The target was subunit IIA of a PTS lactose/cellobiose transporter from an unclassified Faecalibacterium, part of a bacterial sugar uptake system. The site lay along its helices, and the binder was a 120-residue nanobody.

Target sequence: MDEKLLVTIFQIIGAAGSAKSNYMEAMAAAREGNFDEIDRLLKEGDDFYKEAHDIHIDLLGMQDSEEGLPTSLILIHAEDQMMSAEQTRMMAEEFIYLYKDKYGVKD

Starting nanobody: QVQLQESGGGLVQAGGSLRLSCAASGSDIEGDIMGWYRQAPGKQRELLASIYSEDEIAYADSVKDRFTISRDNAKNTVYLQINSLKPEDTAVYYCNSNPISEYVDFFAYWGQGTQVTVSS

A model of the two together, with the target as the first chain:
Amino acid sequence: MDEKLLVTIFQIIGAAGSAKSNYMEAMAAAREGNFDEIDRLLKEGDDFYKEAHDIHIDLLGMQDSEEGLPTSLILIHAEDQMMSAEQTRMMAEEFIYLYKDKYGVKD
Amino acid sequence: QVQLQESGGGLVQAGGSLRLSCAASGSDIEGDIMGWYRQAPGKQRELLASIYSEDEIAYADSVKDRFTISRDNAKNTVYLQINSLKPEDTAVYYCNSNPISEYVDFFAYWGQGTQVTVSS
């Protein structure tokens, strides 16, 4: 696999995975009734997701090159990791709302 | 489930070097995508280097000629050699694991971080 493509794939996977972890940590904090850090965790996750998205634009540029993009499991994983992070973000909002209701937290 | 512990940070003068270590426990890191990140005060966390499998390695352009990532699967440990350090390299350095071969475990796992402070 081309080294430039591999660099891009790893950057996407790392950033998307980090976004997902921040969203998961926010949900875990809400589960324990700890709401002080949730806004920070979601913002950090969103910053990681934006990083993944910006790098993914570079990947689209490689798709338009003379070589195109090979089909490989690691490339597919980069794509599915971005989708997973996005879905985790949406679920985090719903679970945080639910836990705030459970603990009687008003926002 | 992987637990990661960074070490090797500290105070160093500009131009110096450090070797950061990331010891993993709870699961083998062989086959994971392992990475090093840093976060300076008031800045976003940035990817520095990643390693997958044996020899598939990626570096951020900002550190490519100065930093070297490596992995010792027998010790379940990842390293980051950081050379020619500059004051702007001052940050908390984090190790990260992304299991790739785990069908139901696509989460990133993070260490607690190790502080690197570069004096001029």

All structures and binding effects here were computed, and would need testing by experiment. Numbering runs sequentially along each chain rather than by an antibody scheme. Every mutation was made in the binder, and each variant was compared with its parent sequence, the best design up to that point.

## Variant 1: Y59H+F107G

Y59 lay in CDR2 and F107 in CDR3. Neither had assignable contacts, because the starting nanobody could not be placed reliably on the target. The binder bearing Y59H+F107G was predicted to engage the target more tightly, and became the parent sequence. The H59 backbone hydrogen-bonded to target E3, while G107 skimmed target G17, K20 and S21. Removing a bulky ring may have let CDR3 approach the helix, although the two mutations were not separated.

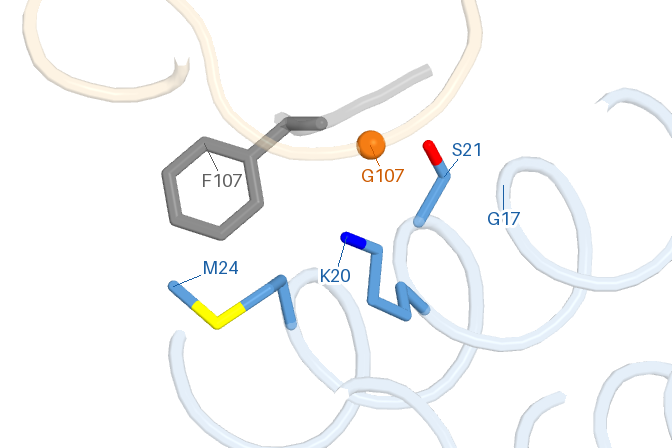
F107G beside target G17, K20, S21 and M24, with the old side chain gray, the new one orange and target residues blue. Each close-up shows one of several predicted models, with close polar atoms joined by dashes; the text goes by what most predictions agree on, which may be fewer bonds.

## Variant 2: E56L+H59Y

In CDR2, E56 grazed target L6, F10 and I74, and H59 bonded to target E3. E56L+H59Y rendered the binder neither more nor less potent in the prediction, so the parent stayed. L56 rested against target L6, Y59 kept the backbone bond, and binder K64 gained a salt bridge to target E3. Binder Y52, however, lost target F10, perhaps offsetting the gains.

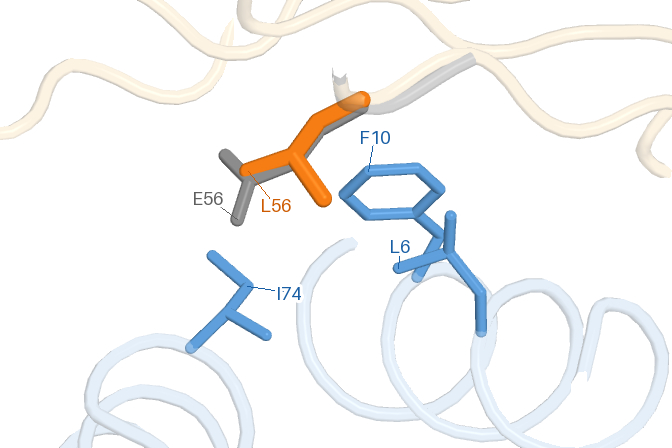
E56L beside target L6, F10 and I74.

## Variant 3: S50Q+A58I

Both small CDR2 residues met target F10, and A58 also touched target L6 and V7. If S50Q+A58I went ahead, the parent was expected to remain by far the better binder. The variant had no reliable docked position. One or both larger side chains probably lacked room against this hydrophobic patch.

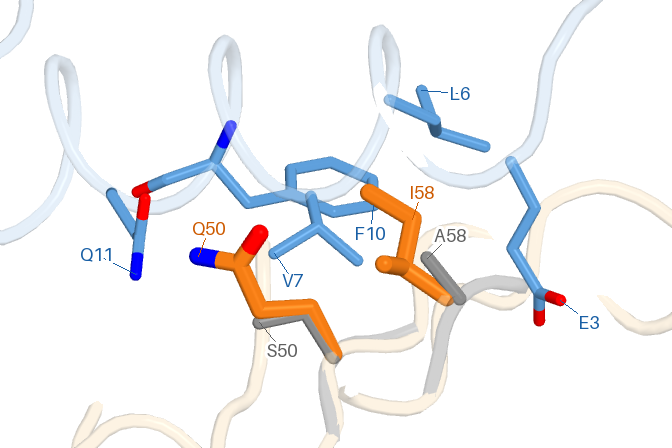
S50Q+A58I laid onto the parent's pose, near target L6, V7 and F10.

## Variant 4: E56D+G107T

E56 lay at the edge of target L6, F10 and I74, and G107 lightly brushed target G17, K20 and S21. The binder bearing E56D+G107T was predicted to engage the target less tightly than its parent. D56 remained peripheral. T107 pressed against target S21, but binder F106 lost target M24, suggesting that a side chain at 107 displaced its neighbor.

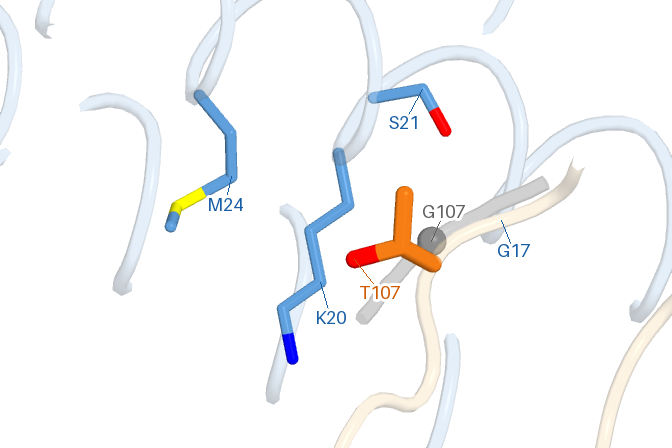
G107T beside target G17, K20, S21 and M24.

## Variant 5: S50K+F106N

S50 touched target F10, while F106 in CDR3 lay against target K20 and M24. S50K+F106N rendered the binder far less potent in the calculation, and no dependable pose emerged. Crowding a long, charged lysine against an aromatic ring, or replacing a hydrophobic ring with a small amide, could each have been responsible.

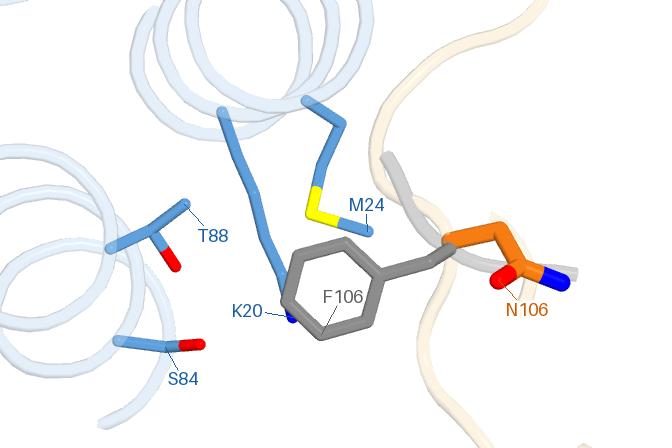
F106N near target K20, M24, S84 and T88.

## Variant 6: Y52F+S101D

Y52 in CDR2 contacted target F10, whereas S101 in CDR3 had no lasting target contact. If Y52F+S101D went ahead, the parent was predicted to be outperformed, so both mutations were carried forward. F52 reached target I74 as well as F10, and D101 made no stable contact. Binder K64 formed a salt bridge with target E3, and binder E102 a hydrogen bond with target Q81. Losing the hydroxyl plausibly suited the nonpolar patch, though D101 may have helped indirectly.

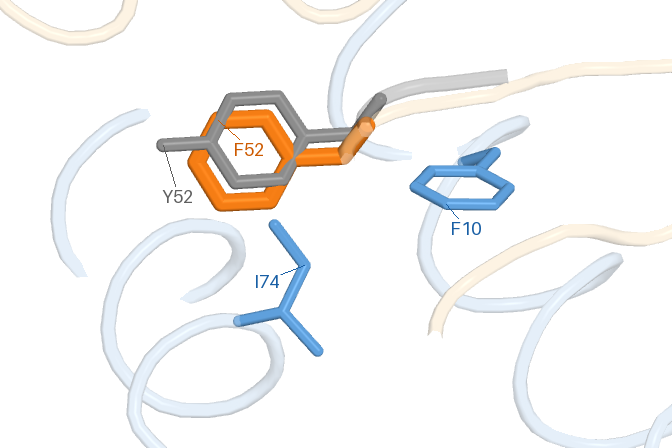
Y52F beside target F10 and I74.

## Variant 7: I100L+G107P

In CDR3, I100 rested on target H77, and G107 skimmed the helix around target S21. The binder bearing I100L+G107P was computed to engage the target less tightly than its parent. L100 kept H77, P107 touched target G17, K20, S21 and M24, and binder A108 gained target S18. Yet binder E102 lost its bonds to target K20 and Q81, and binder F106 lost K20. Rigid proline may have reshaped the loop, so that new contacts came at the expense of existing ones.

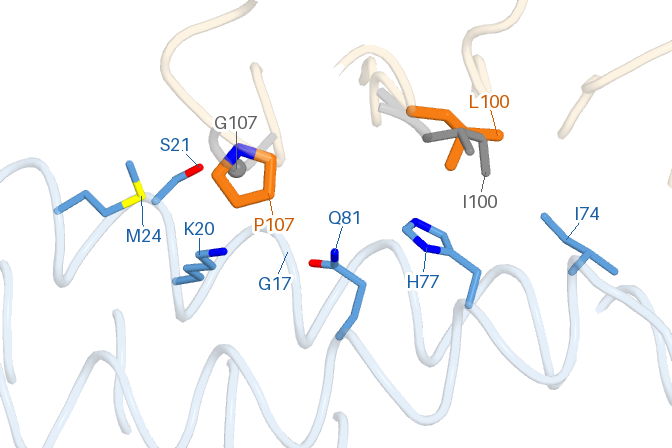
I100L+G107P near target G17, K20, S21, M24 and H77.

## Variant 8: I33F+F106S

I33 in CDR1 nestled among target F10, I13 and I74, while F106 covered target K20, M24 and T88. I33F+F106S rendered the binder far less potent in the prediction. F33 added target H77, but S106 lost steady contact altogether. Binder F52 also lost target I74, and binder D61 its salt bridge to target K4. Removing the ring at 106 was a likely cost, possibly compounded by crowding at 33.

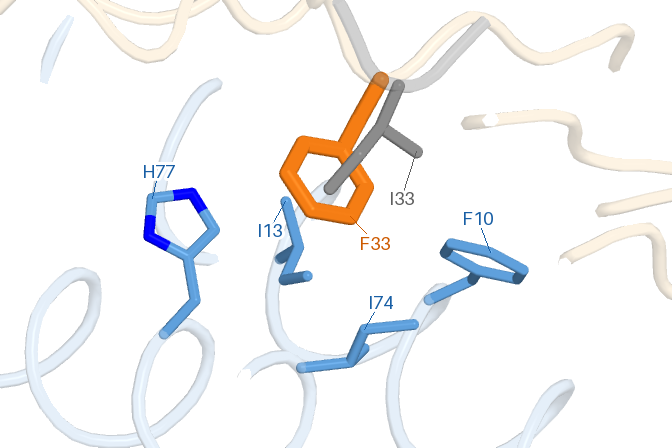
I33F beside target F10, I13, I74 and H77.

## Variant 9: N98S+E102F

In CDR3, N98 touched target I13, and E102 formed a salt bridge with target K20 and a hydrogen bond with target Q81. If N98S+E102F went ahead, the parent was expected to stay the better binder. S98 only grazed target I13 and G14, F102 found no steady partner, and binder F106 lost target M24 and T88. The loop appeared less well seated, though either mutation could have caused this.

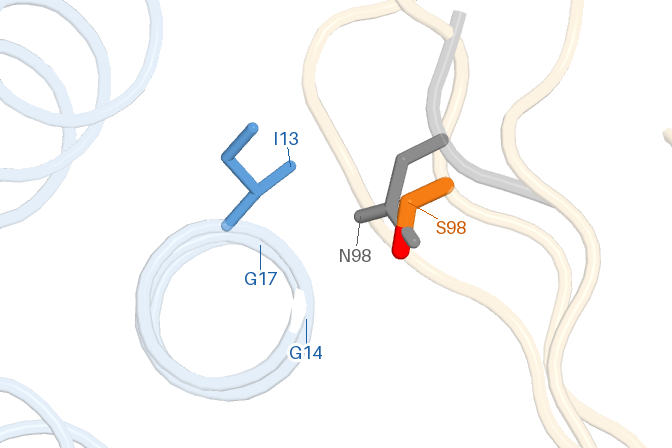
N98S beside target I13, G14 and G17.

## Variant 10: N98Q+G107W

N98 lay against target I13, and G107 hovered near target G17, K20 and S21. The binder bearing N98Q+G107W was predicted to engage the target less tightly than its parent. Q98 hydrogen-bonded to target S18 and the G14 backbone, and W107 spread over target S21, M24 and E25. However, binder A108 lost its backbone bond to target G17, binder F106 lost target T88, and binder F52 lost target I74. The added bulk probably disturbed a close fit.

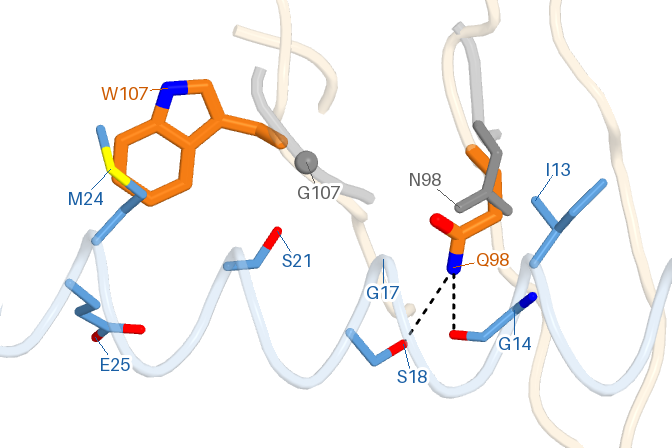
N98Q+G107W near target I13, G14, S18, S21, M24 and E25.

## Variant 11: I33V+H59Y

I33 bridged target F10, I13 and I74, and the H59 backbone bonded to target E3. I33V+H59Y rendered the binder less potent in the model. V33 reached only F10, and although Y59 kept its bond, binder D61 lost its salt bridge to target K4. Valine was probably too short to span the patch, but the tyrosine may also have contributed.

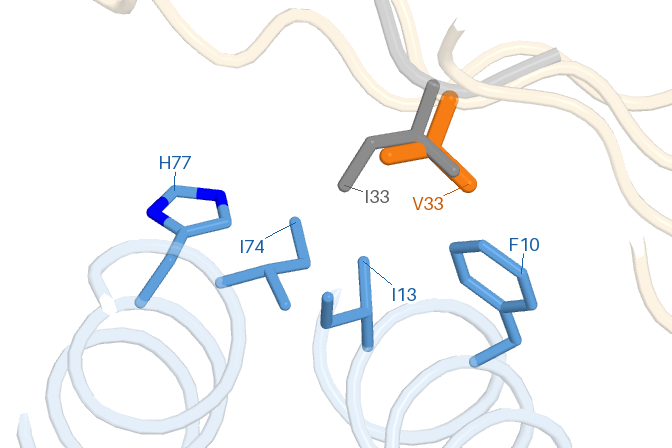
I33V beside target F10, I13, I74 and H77.

## Variant 12: S50G+E102T

S50 contacted target F10, and E102 bonded to target K20 and Q81. If S50G+E102T went ahead, the parent was predicted to be roughly matched, and it was retained. G50 scarcely reached F10, and T102 had no persistent contact. The glutamate's bonds thus seemed dispensable, perhaps because exposed polar groups are nearly as well satisfied by water, unless the glycine compensated for their loss.

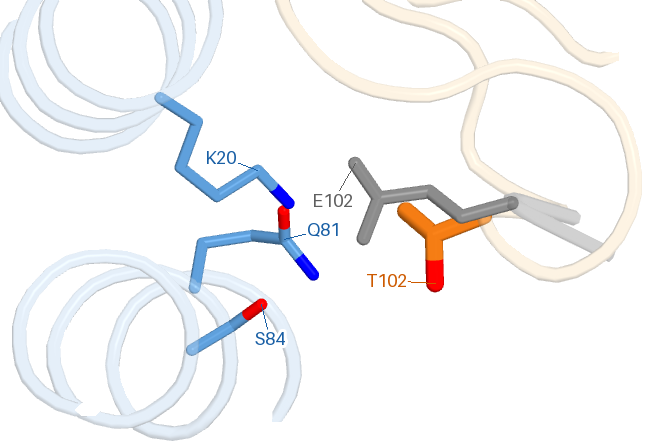
E102T near target K20, Q81 and S84.

## Variant 13: I100V+Y103S

I100 leaned on target H77, while Y103, also in CDR3, had no steady target contact. The binder bearing I100V+Y103S was predicted to engage the target more tightly, and became the parent sequence. V100 only brushed H77, and S103 likewise made no stable contact. The contacts did not explain the gain.

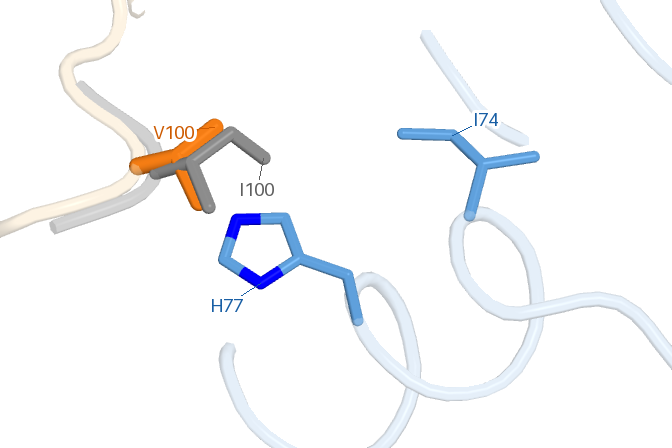
I100V beside target I74 and H77.

## Variant 14: A58V+F106Y

A58 fitted against target L6, V7 and F10, and F106 against target K20, M24 and T88. A58V+F106Y rendered the binder far less potent in the calculation. V58 kept the same partners, but Y106 retained only M24. Binder L47 lost target F10, and H59 its bond to target E3. Valine may have wedged CDR2 away from the helix, and the added hydroxyl may have unseated the ring at 106.

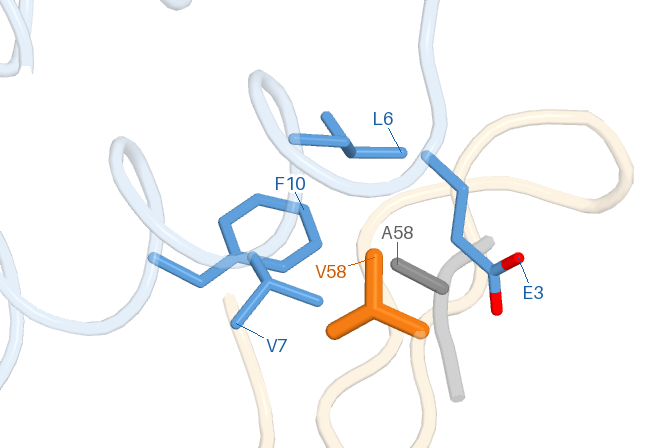
A58V beside target E3, L6, V7 and F10.

## Variant 15: G107R+A108W

G107 skimmed the helix, while A108 sat on target G17, with backbone hydrogen bonds to G17 and target S21. If G107R+A108W went ahead, the parent was expected to remain the better binder. The pose shifted, leaving R107 without a steady partner, while W108 touched target I13 and G17 and bonded to target Q81. Contacts formed with target L6, F48 and L73, but binder H59, N98 and E102 lost target E3, I13 and K20, respectively. The large side chains apparently could not fit the original arrangement.

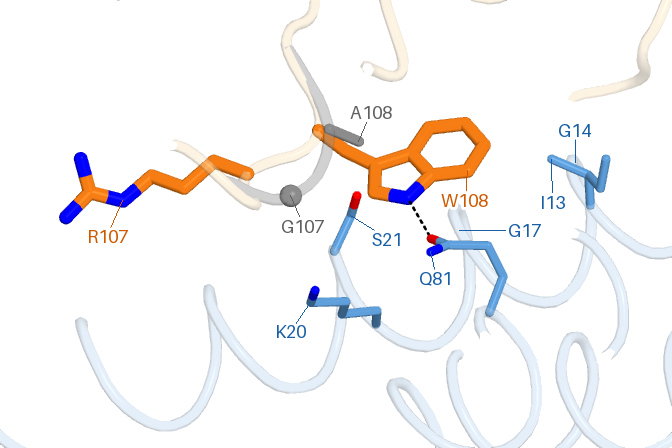
G107R+A108W near target I13, G17, S21 and Q81, with the parent laid onto the new pose.

## Variant 16: M34I+H59Y

M34 in CDR1 had no lasting target contact, and H59 bonded through its backbone to target E3. The binder bearing M34I+H59Y was computed to engage the target less tightly than its parent. I34 also made no stable contact and Y59 kept the bond, so the contacts left the decline unexplained.

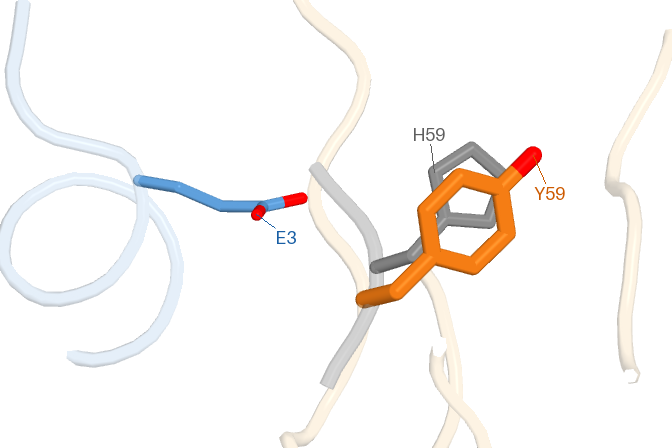
H59Y beside target E3.

## Variant 17: I57G+A108M

I57 in CDR2 grazed target E3 and L6, and A108 was held against target G17 and S21. I57G+A108M rendered the binder far less potent in the prediction. M108 reached target I13 and G14 but lost the backbone bond to G17, and G57 brushed only E3. Binder N98 gained hydrogen bonds to target H77 and Q81, while binder E102 lost K20 and Q81, and binder F106 lost K20. Methionine may have pried CDR3 out of position, and glycine may have loosened CDR2.

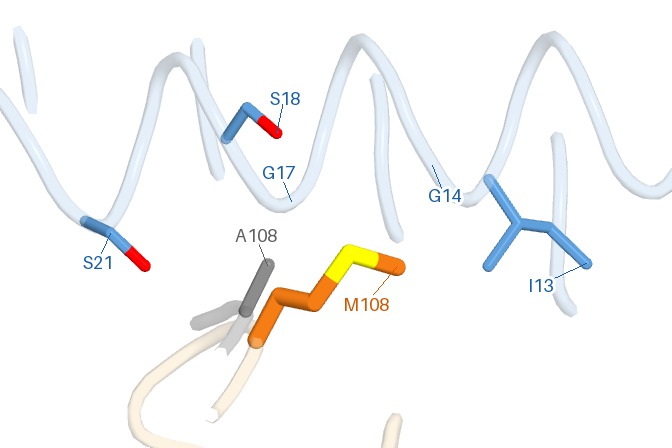
A108M beside target I13, G14, G17, S18 and S21.

## What the predictions favored

Variant 13 was the best design, carrying Y52F, Y59H, I100V, S101D, Y103S and F107G. It was predicted to bind far better than the starting nanobody, with moderate confidence in the modelled interface.

Its sequence: QVQLQESGGGLVQAGGSLRLSCAASGSDIEGDIMGWYRQAPGKQRELLASIFSEDEIAHADSVKDRFTISRDNAKNTVYLQINSLKPEDTAVYYCNSNPVDESVDFGAYWGQGTQVTVSS

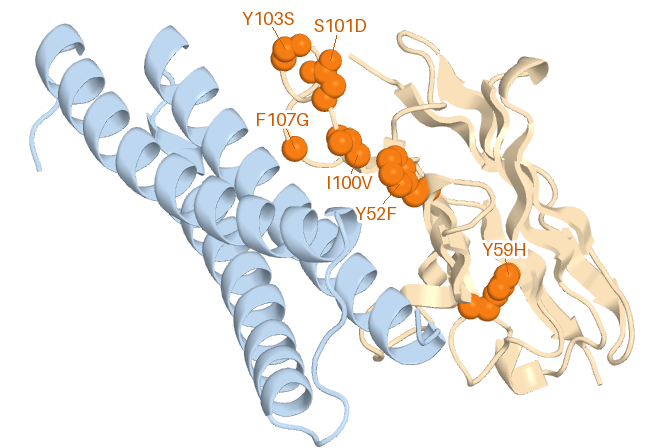
The final complex, with the target pale blue, the binder pale orange and side chains that differ from the start as orange spheres.

Because mutations came in pairs, preferences at single positions remained inferences. Around target L6, V7, F10, I13 and I74, the predictions favored hydrophobic cover from binder I33, L47 and F52, with small residues at binder positions 50 and 58. Along target G17 to M24, they favored phenylalanine at binder position 106, followed by glycine and alanine, which seemed to let the backbone approach the helix and hydrogen-bond to it.

Polar contacts bordered these patches. Binder framework residues R45, D61 and K64 paired with target E51, K4 and E3, and binder W110 bonded to target S18, though none was tested by mutation. Binder H59 bonded to target E3 through its backbone, and the bonds of binder E102 appeared less critical.

The changes to avoid, by these predictions, were enlarging binder positions 50, 58, 107 or 108, resizing I33 and replacing F106. A close fit with small side chains was favored over extra contacts that displaced neighboring residues.